# A nanobody against a bacterial Pleckstrin homology domain

The binder covers a patch of a bacterial Pleckstrin homology domain-containing protein where a helix lies beside a β-sheet. The helix presents charged side chains, one strand offers backbone hydrogen bonds, and nonpolar residues lie between them.

Target sequence: MGLLSGILGNASEAKSDIIEKELKTMLIDGEAVEKAYKLIRDLIIVTNRRLIVVDKQGVTGKKVDYLTVPFSKINRFSKESAGTLDLDQEMKIWVNGKVEPLAFKFKRDANIDDFYRVLSKSIL

Starting nanobody: QLQLVESGGGLVQAGGSMRLSCAASGTISIFTMGWHRQAPGKQRELVAKILGSTTDYDDSVKGRFTISRDNTKNTVYLQMNSLKVEDTAVYYCAAYKLFSPEPDYWGQGTQVTVSS

The predicted pose of the binder on its target:
């Protein structure tokens, strides 16, 4: 069966257009998208300056939260290694000023290792 | 709503070089940009694509073609070196929406003809 995103199929096409429109207004001069990840519940947009975490979860799909995490504010990060039978892996990112990490769940085919490398390049 | 206009095509001798340009009507900094080509009687095929600093090339052009972009000018380039007769095609600029597997926007195309 084809992939259905979100709660509403037609709303997911409209939500994608809204996200692209919002991203255009959020980027500053000299900022460009470098990578984008579609996760189980979130989108992660990596620019040359920051992470933008897009939370598209919601019953109606009408609200989208955009969290900016500048690379300079990332303290540390971790990923789980895959177990033999465990298909989902968790990435944790600690941001200065918060005790609890941001947590992101990746499906097996969602390139968690690529994201780990991208974070490494952006922060180190 | 993004409009793409290619330029720089024409006739070139085998072994020569040519640079294609693609001017976009708006901001391209959030899009994957690409070049496709269609030789006579063939299907359109991907040549190269770029997102941020990451590039990807078809094996037939790897090492000879270079895709680049200037986001301040909303322009994408294809530098084609060591051209071969089999590179003869109409070249199309394309843009992909985020997570789109296929181009959402196309240019009109520019002809490149490589003569022996």
């Amino acid at each position: 069966m084809g992939l259905l995103s979100g709660i509403l199929g037609n709303a997911s096409e409209a939500k994608s257009d809204i996200i692209e429109k919002e991203l255009k207004t959020m980027l500053i001069d000299g900022e460009a998208v470098e990578k984008a990840y579609k996760l189980i519940r979130d989108l992660i947009i990596v620019t040359n300056r920051r992470l933008i975490v897009v939370d598209k979860q919601g019953v109606t799909g009408k609200k989208v939260d955009y969290l900016t995490v500048p690379f300079s504010k990332i303290n540390r990060f971790s990923k789980e290694s895959a177990g033999t039978l465990d298909l989902d892996q968790e990435m944790k990112i600690w941001v200065n000023g918060k005790v609890e990490p941001l947590a992101f769940k990746f499906k097996r085919d969602a390139n968690i290792d690529d994201f780990y490398r991208v974070l490494s390049k952006s922060i180190l | 709503q993004l409009q793409l206009v290619e330029s720089g095509g024409g006739l070139v001798q085998a072994g020569g070089s040519m640079r294609l340009s693609c001017a976009a009507s708006g901001t391209i900094s959030i899009f994957t940009m690409g070049w496709h080509r269609q030789a006579p009687g063939k299907q359109r095929e991907l040549v190269a694509k770029i997102l941020g600093s990451t590039t990807d090339y078809d094996d037939s052009v790897k090492g000879r073609f270079t895709i680049s972009r200037d986001n301040t000018k909303n322009t994408v380039y294809l530098q084609m070196n060591s051209l071969k007769v089999e590179d003869t095609a109409v070249y199309y600029c394309a843009a992909y929406k985020l997570f789109s597997p296929e181009p959402d926007y196309w240019g009109q195309g520019t002809q490149v003809t490589v003569s022996s």

Numbering is sequential along each chain and follows no antibody scheme. All structures and outcomes here come from computation, and none from experiment. Each variant is built on, and compared with, the working design, meaning the best one so far.

## The loops across helix and sheet

The first variant is S29W+L98Y. Binder Ser29, in CDR1, rests against target Ala32 and shares a backbone hydrogen bond with Val33. Binder Leu98, in CDR3, touches target Glu20 and bonds to it through the backbone. Predicted affinity, set against the starting design, comes out far behind. No reliable binding mode emerges, so contacts cannot show which larger ring is responsible.

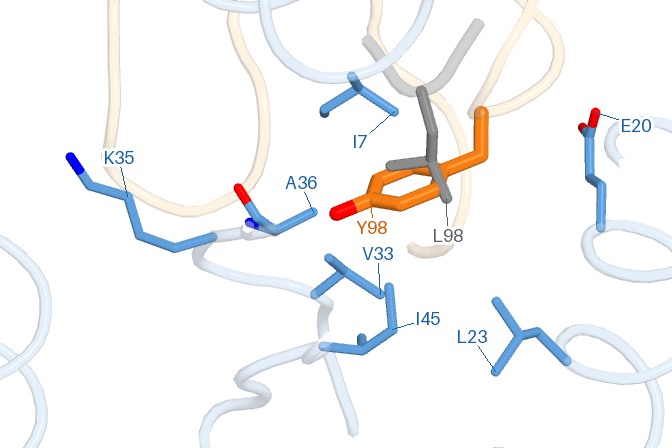
L98Y near target Glu20, Leu23, Val33 and Ala36, with the old side chain gray, the new one orange and target residues blue. Dashes in these pictures mark polar contacts in a single prediction; the text goes by what most predictions agree on, which may be fewer bonds.

S29R+L98F changes the same binder residues, beside target Ala32 and Glu20. The model expects binding to hold about level, and the starting design stays. Binder Arg29 hydrogen-bonds to the backbone of target Leu27, Ile28 and Glu31, while binder Phe98 reaches target Leu23, Ala36 and Ile45. Both sites apparently have room for some larger side chains, although the added contacts bring no net gain.

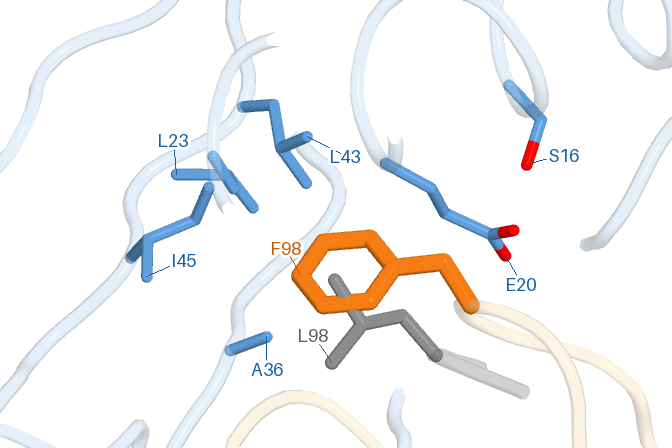
L98F among target Glu20, Leu23, Ala36 and Ile45.

F31P replaces the CDR1 ring that lies against target Lys24. Predicted binding worsens sharply, and the nanobody can no longer be placed with confidence. Proline removes the aromatic surface and restricts the backbone, either of which could unsettle this loop.

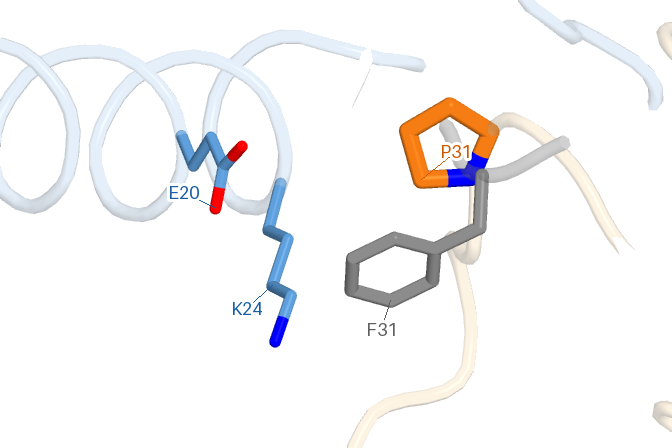
F31P laid onto the earlier design's pose, beside target Glu20 and Lys24.

S29L+K97G alters the serine beside target Ala32 and binder Lys97, which forms a salt bridge with target Asp17 and leans on Glu20. Its computed affinity falls behind that of the working design. Binder Leu29 keeps the backbone bond and adds target Leu27, but binder Gly97 only grazes target Glu20. The lost salt bridge or a looser CDR3 may be the cost, though neither mutation is tested alone.

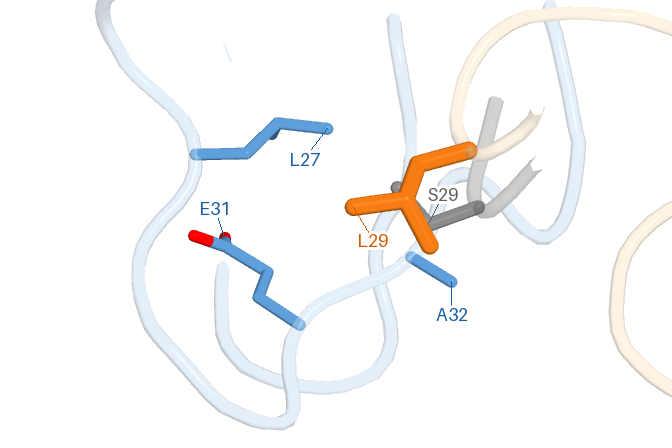
S29L beside target Leu27, Glu31 and Ala32.

L51N+L98H replaces two binder leucines: Leu51 in CDR2, against target Val33 and Glu34, and Leu98, against target Glu20. The model expects binding to fall steeply. It finds no dependable pose, possibly because polar groups are costly to bury where the leucines sat.

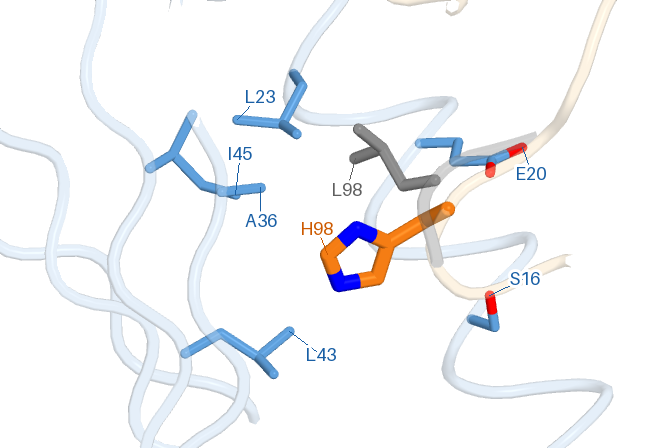
L98H laid onto the earlier design's pose, near target Glu20, Leu23, Ala36 and Ile45.

## The acidic helix face and the neighboring strand

K97R+P101E exchanges the lysine paired with target Asp17 and a CDR3 proline that has no lasting target contact. Predicted binding improves, and this becomes the working design. Binder Arg97 forms salt bridges with both target Asp17 and Glu20, while binder Glu101 makes no steady contact. Arginine's broad guanidinium group plausibly suits two carboxylates a helical turn apart, but an indirect contribution from P101E cannot be excluded.

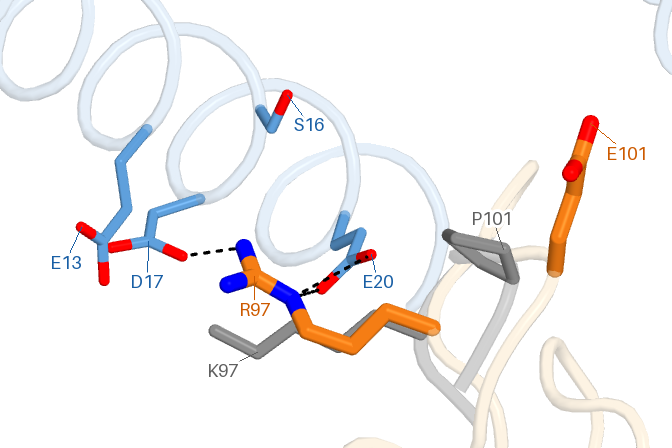
K97R+P101E with target Glu13, Ser16, Asp17 and Glu20.

L51K+F99Q changes the leucine on target Val33 and Glu34 together with binder Phe99, which nestles against target Ala36, Tyr37, Lys38 and Leu43. Modelled affinity comes out far behind the working design's. No trustworthy complex forms; the likely reason is the loss of nonpolar cover over the sheet at one or both sites.

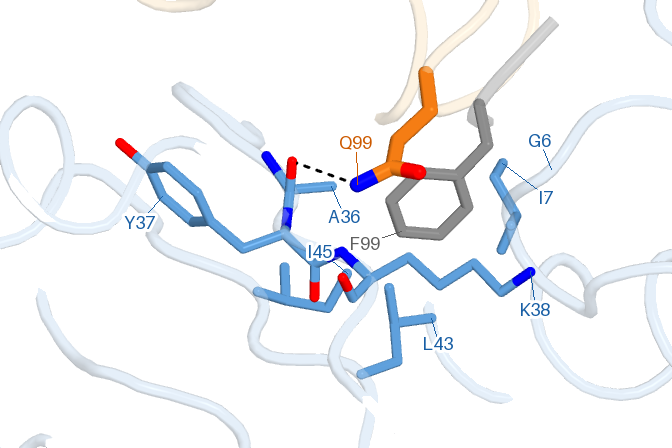
F99Q near target Ala36, Tyr37, Lys38 and Leu43.

S53F+R97Q replaces binder Ser53, hydrogen-bonded to target Glu34 through both side chain and backbone, and the arginine bridging target Asp17 and Glu20. The model expects a large drop in binding. The new phenylalanine merely touches target Glu34, and the glutamine offers target Asp17 a neutral hydrogen bond. Weaker polar pairing at both acidic sites probably contributes.

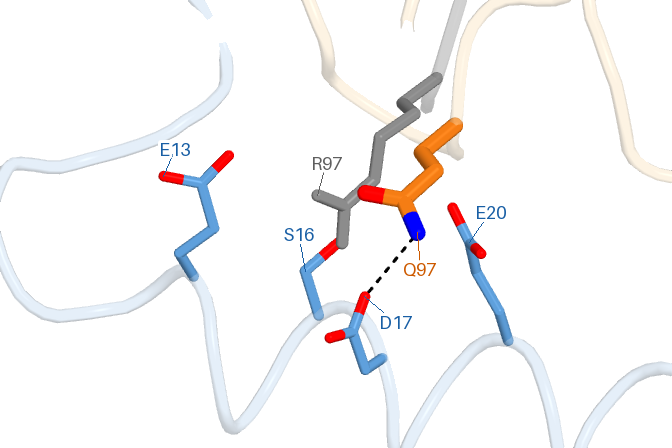
R97Q facing target Glu13, Ser16, Asp17 and Glu20.

F31Y+D56E adds a hydroxyl to the ring on target Lys24 and lengthens binder Asp56, a CDR2 residue without a steady partner. Binding is predicted to improve, and both mutations are carried forward. Binder Tyr31 retains the packing and hydrogen-bonds to target Glu20 and Lys24, whereas binder Glu56 finds no regular contact. The hydroxyl is the likelier contributor, though this pair cannot establish that.

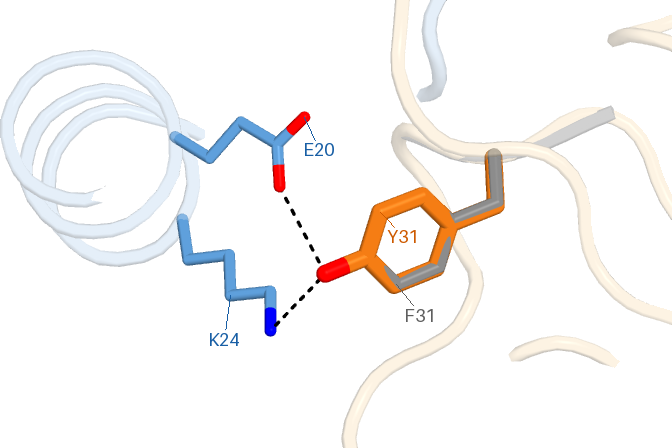
F31Y beside target Glu20 and Lys24.

G52H+R97H changes binder Gly52, whose backbone bonds to that of target Val33, and binder Arg97, which now reaches target Glu13 as well as Asp17 and Glu20. Predicted affinity trails the working design's by a wide margin, with no convincing pose. A ring may crowd the close backbone approach in CDR2, and a mostly neutral histidine is probably a poor substitute for arginine.

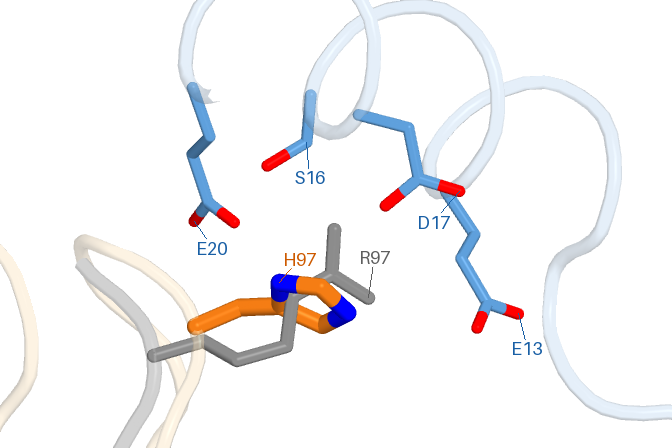
R97H facing target Glu13, Ser16, Asp17 and Glu20.

T27K+R97N mutates binder Thr27, which just brushes target Lys24, and the same salt-bridging arginine. The model expects binding to fall a long way. Binder Lys27 only skims the target, Asn97 touches target Glu20 without any salt bridge, and binder Tyr31 loses its bond to that glutamate. This suggests that the polar contacts around the helix depend on one another.

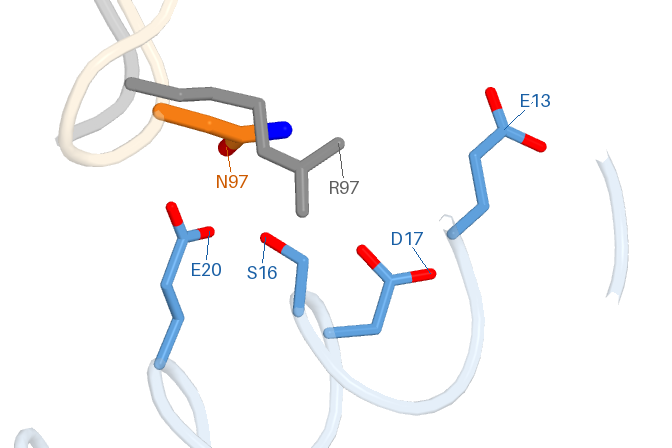
R97N with target Glu13, Ser16, Asp17 and Glu20.

## The CDR2 flank and the central loop contacts

T54D puts a negative charge at binder Thr54, which lightly contacts target Glu34. Predicted binding worsens, even though binder Asp54 gains a salt bridge with target Lys35. That contact does not explain the result; repulsion from target Glu34 or the cost of stripping water from a carboxylate may outweigh it.

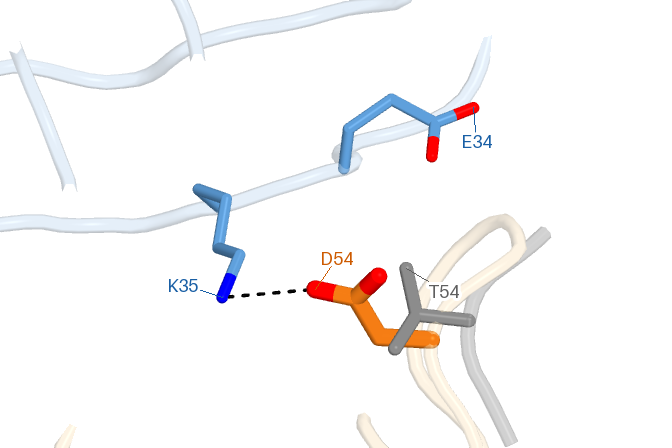
T54D beside target Glu34 and Lys35.

S29G+Y31F removes the side chain on target Ala32 and the hydroxyl bonded to target Glu20 and Lys24. Computed affinity comes out behind the working design's. Those contacts vanish, the nanobody shifts, and binder Leu98 loses its backbone bond to target Glu20. New packing, including binder Ile30 on target Leu23 and Leu27, apparently fails to compensate.

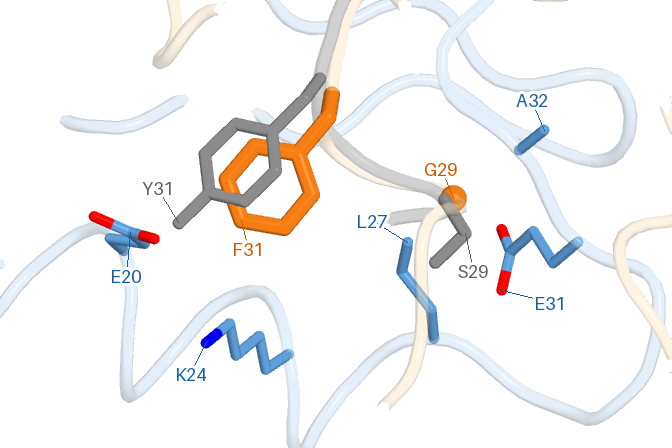
S29G+Y31F with target Glu20, Lys24, Leu27 and Ala32.

R97N+F99L shortens both the arginine on the acidic helix and the phenylalanine on target Ala36, Tyr37, Lys38 and Leu43. The model expects binding to fall. In a shifted pose, the salt bridges disappear, as does the bond from binder Tyr31 to target Glu20. Binder Leu99 keeps only target Leu43 and adds a backbone bond to target Gly9. The smaller residues seem unable to span helix and sheet as well.

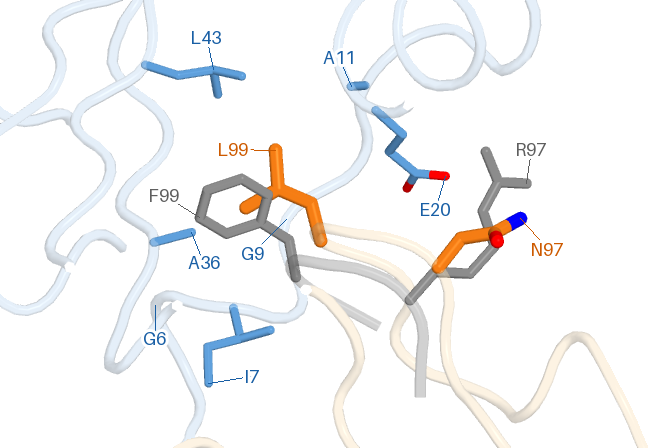
R97N+F99L near target Gly9, Glu20, Ala36 and Leu43.

E56D reverts binder Glu56, still without a stable target contact. Predicted binding holds about even, and the working design keeps the glutamate. Aspartate finds no partner either, which points to F31Y as the source of the earlier gain from F31Y+D56E.

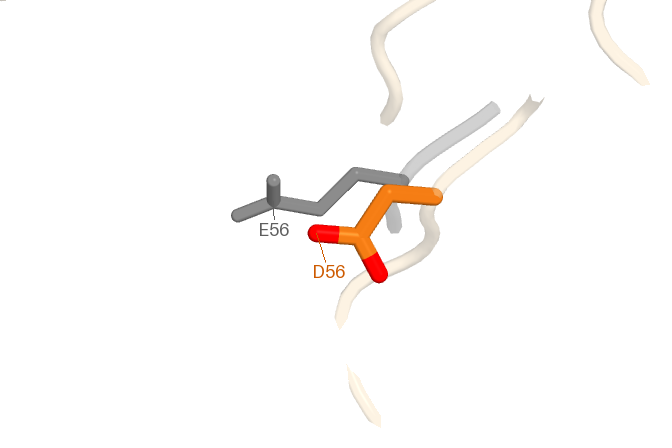
E56D, with no target residue close enough to be drawn.

T32V swaps a hydroxyl for a methyl at binder Thr32, a CDR1 residue with no persistent target contact. Predicted affinity comes out ahead, and the mutation is kept. Binder Val32 only grazes target Ile7, but binder Ile30, Leu51 and Arg97 gain packing with target Leu23, Lys35 and Ser16, respectively. Meanwhile, binder Tyr31 lets go of target Lys24, and binder Leu98 loses its backbone bond to target Glu20. The benefit may therefore be indirect, arising from how the loops settle.

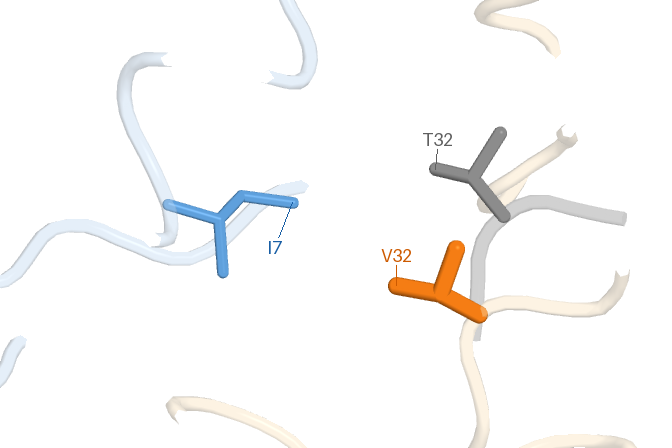
T32V near target Ile7.

## The whole interface

The best design carries F31Y+T32V+D56E+K97R+P101E. It is predicted to bind far better than the starting nanobody, with a confidently modelled interface.

Final sequence: QLQLVESGGGLVQAGGSMRLSCAASGTISIYVMGWHRQAPGKQRELVAKILGSTTEYDDSVKGRFTISRDNTKNTVYLQMNSLKVEDTAVYYCAAYRLFSEEPDYWGQGTQVTVSS

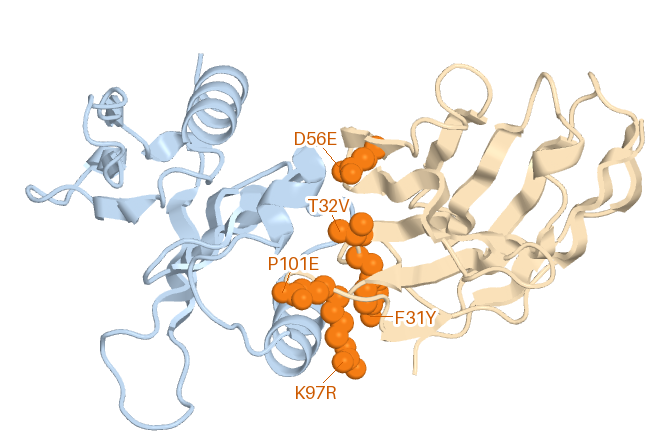
The final complex, with the target pale blue, the binder pale orange and side chains that differ from the start as orange spheres.

On the helix, the predictions favor a long positive side chain and hydrogen-bonding aromatics. Binder Arg97 pairs with target Glu20 and lies against Asp17, while binder Tyr31 and Tyr105 hydrogen-bond to the same glutamate.

From the helix across to the sheet, they favor nonpolar side chains. Binder Ile30, Leu51, Leu98 and Phe99 together cover target Leu23, Val33, Ala36, Leu43 and Ile45, and valine is preferred to threonine at binder position 32. Small polar residues line the strand, with binder Ser29, Ser53 and Thr54 bonding to target Val33, Glu34 and Lys35, the first two through their backbones. Binder Lys49, Thr54 and Glu56 also meet target Leu4 in the final model, though the value of those contacts is untested.

The predictions argue against proline at binder position 31 and aspartate at 54. On the evidence of paired mutations only, they also disfavor short or neutral residues at 97, polar replacements at 51, 98 and 99, and bulky rings at 52 and 53. They favor keeping the nonpolar cover and the bonds around target Glu20 intact over simply adding contacts.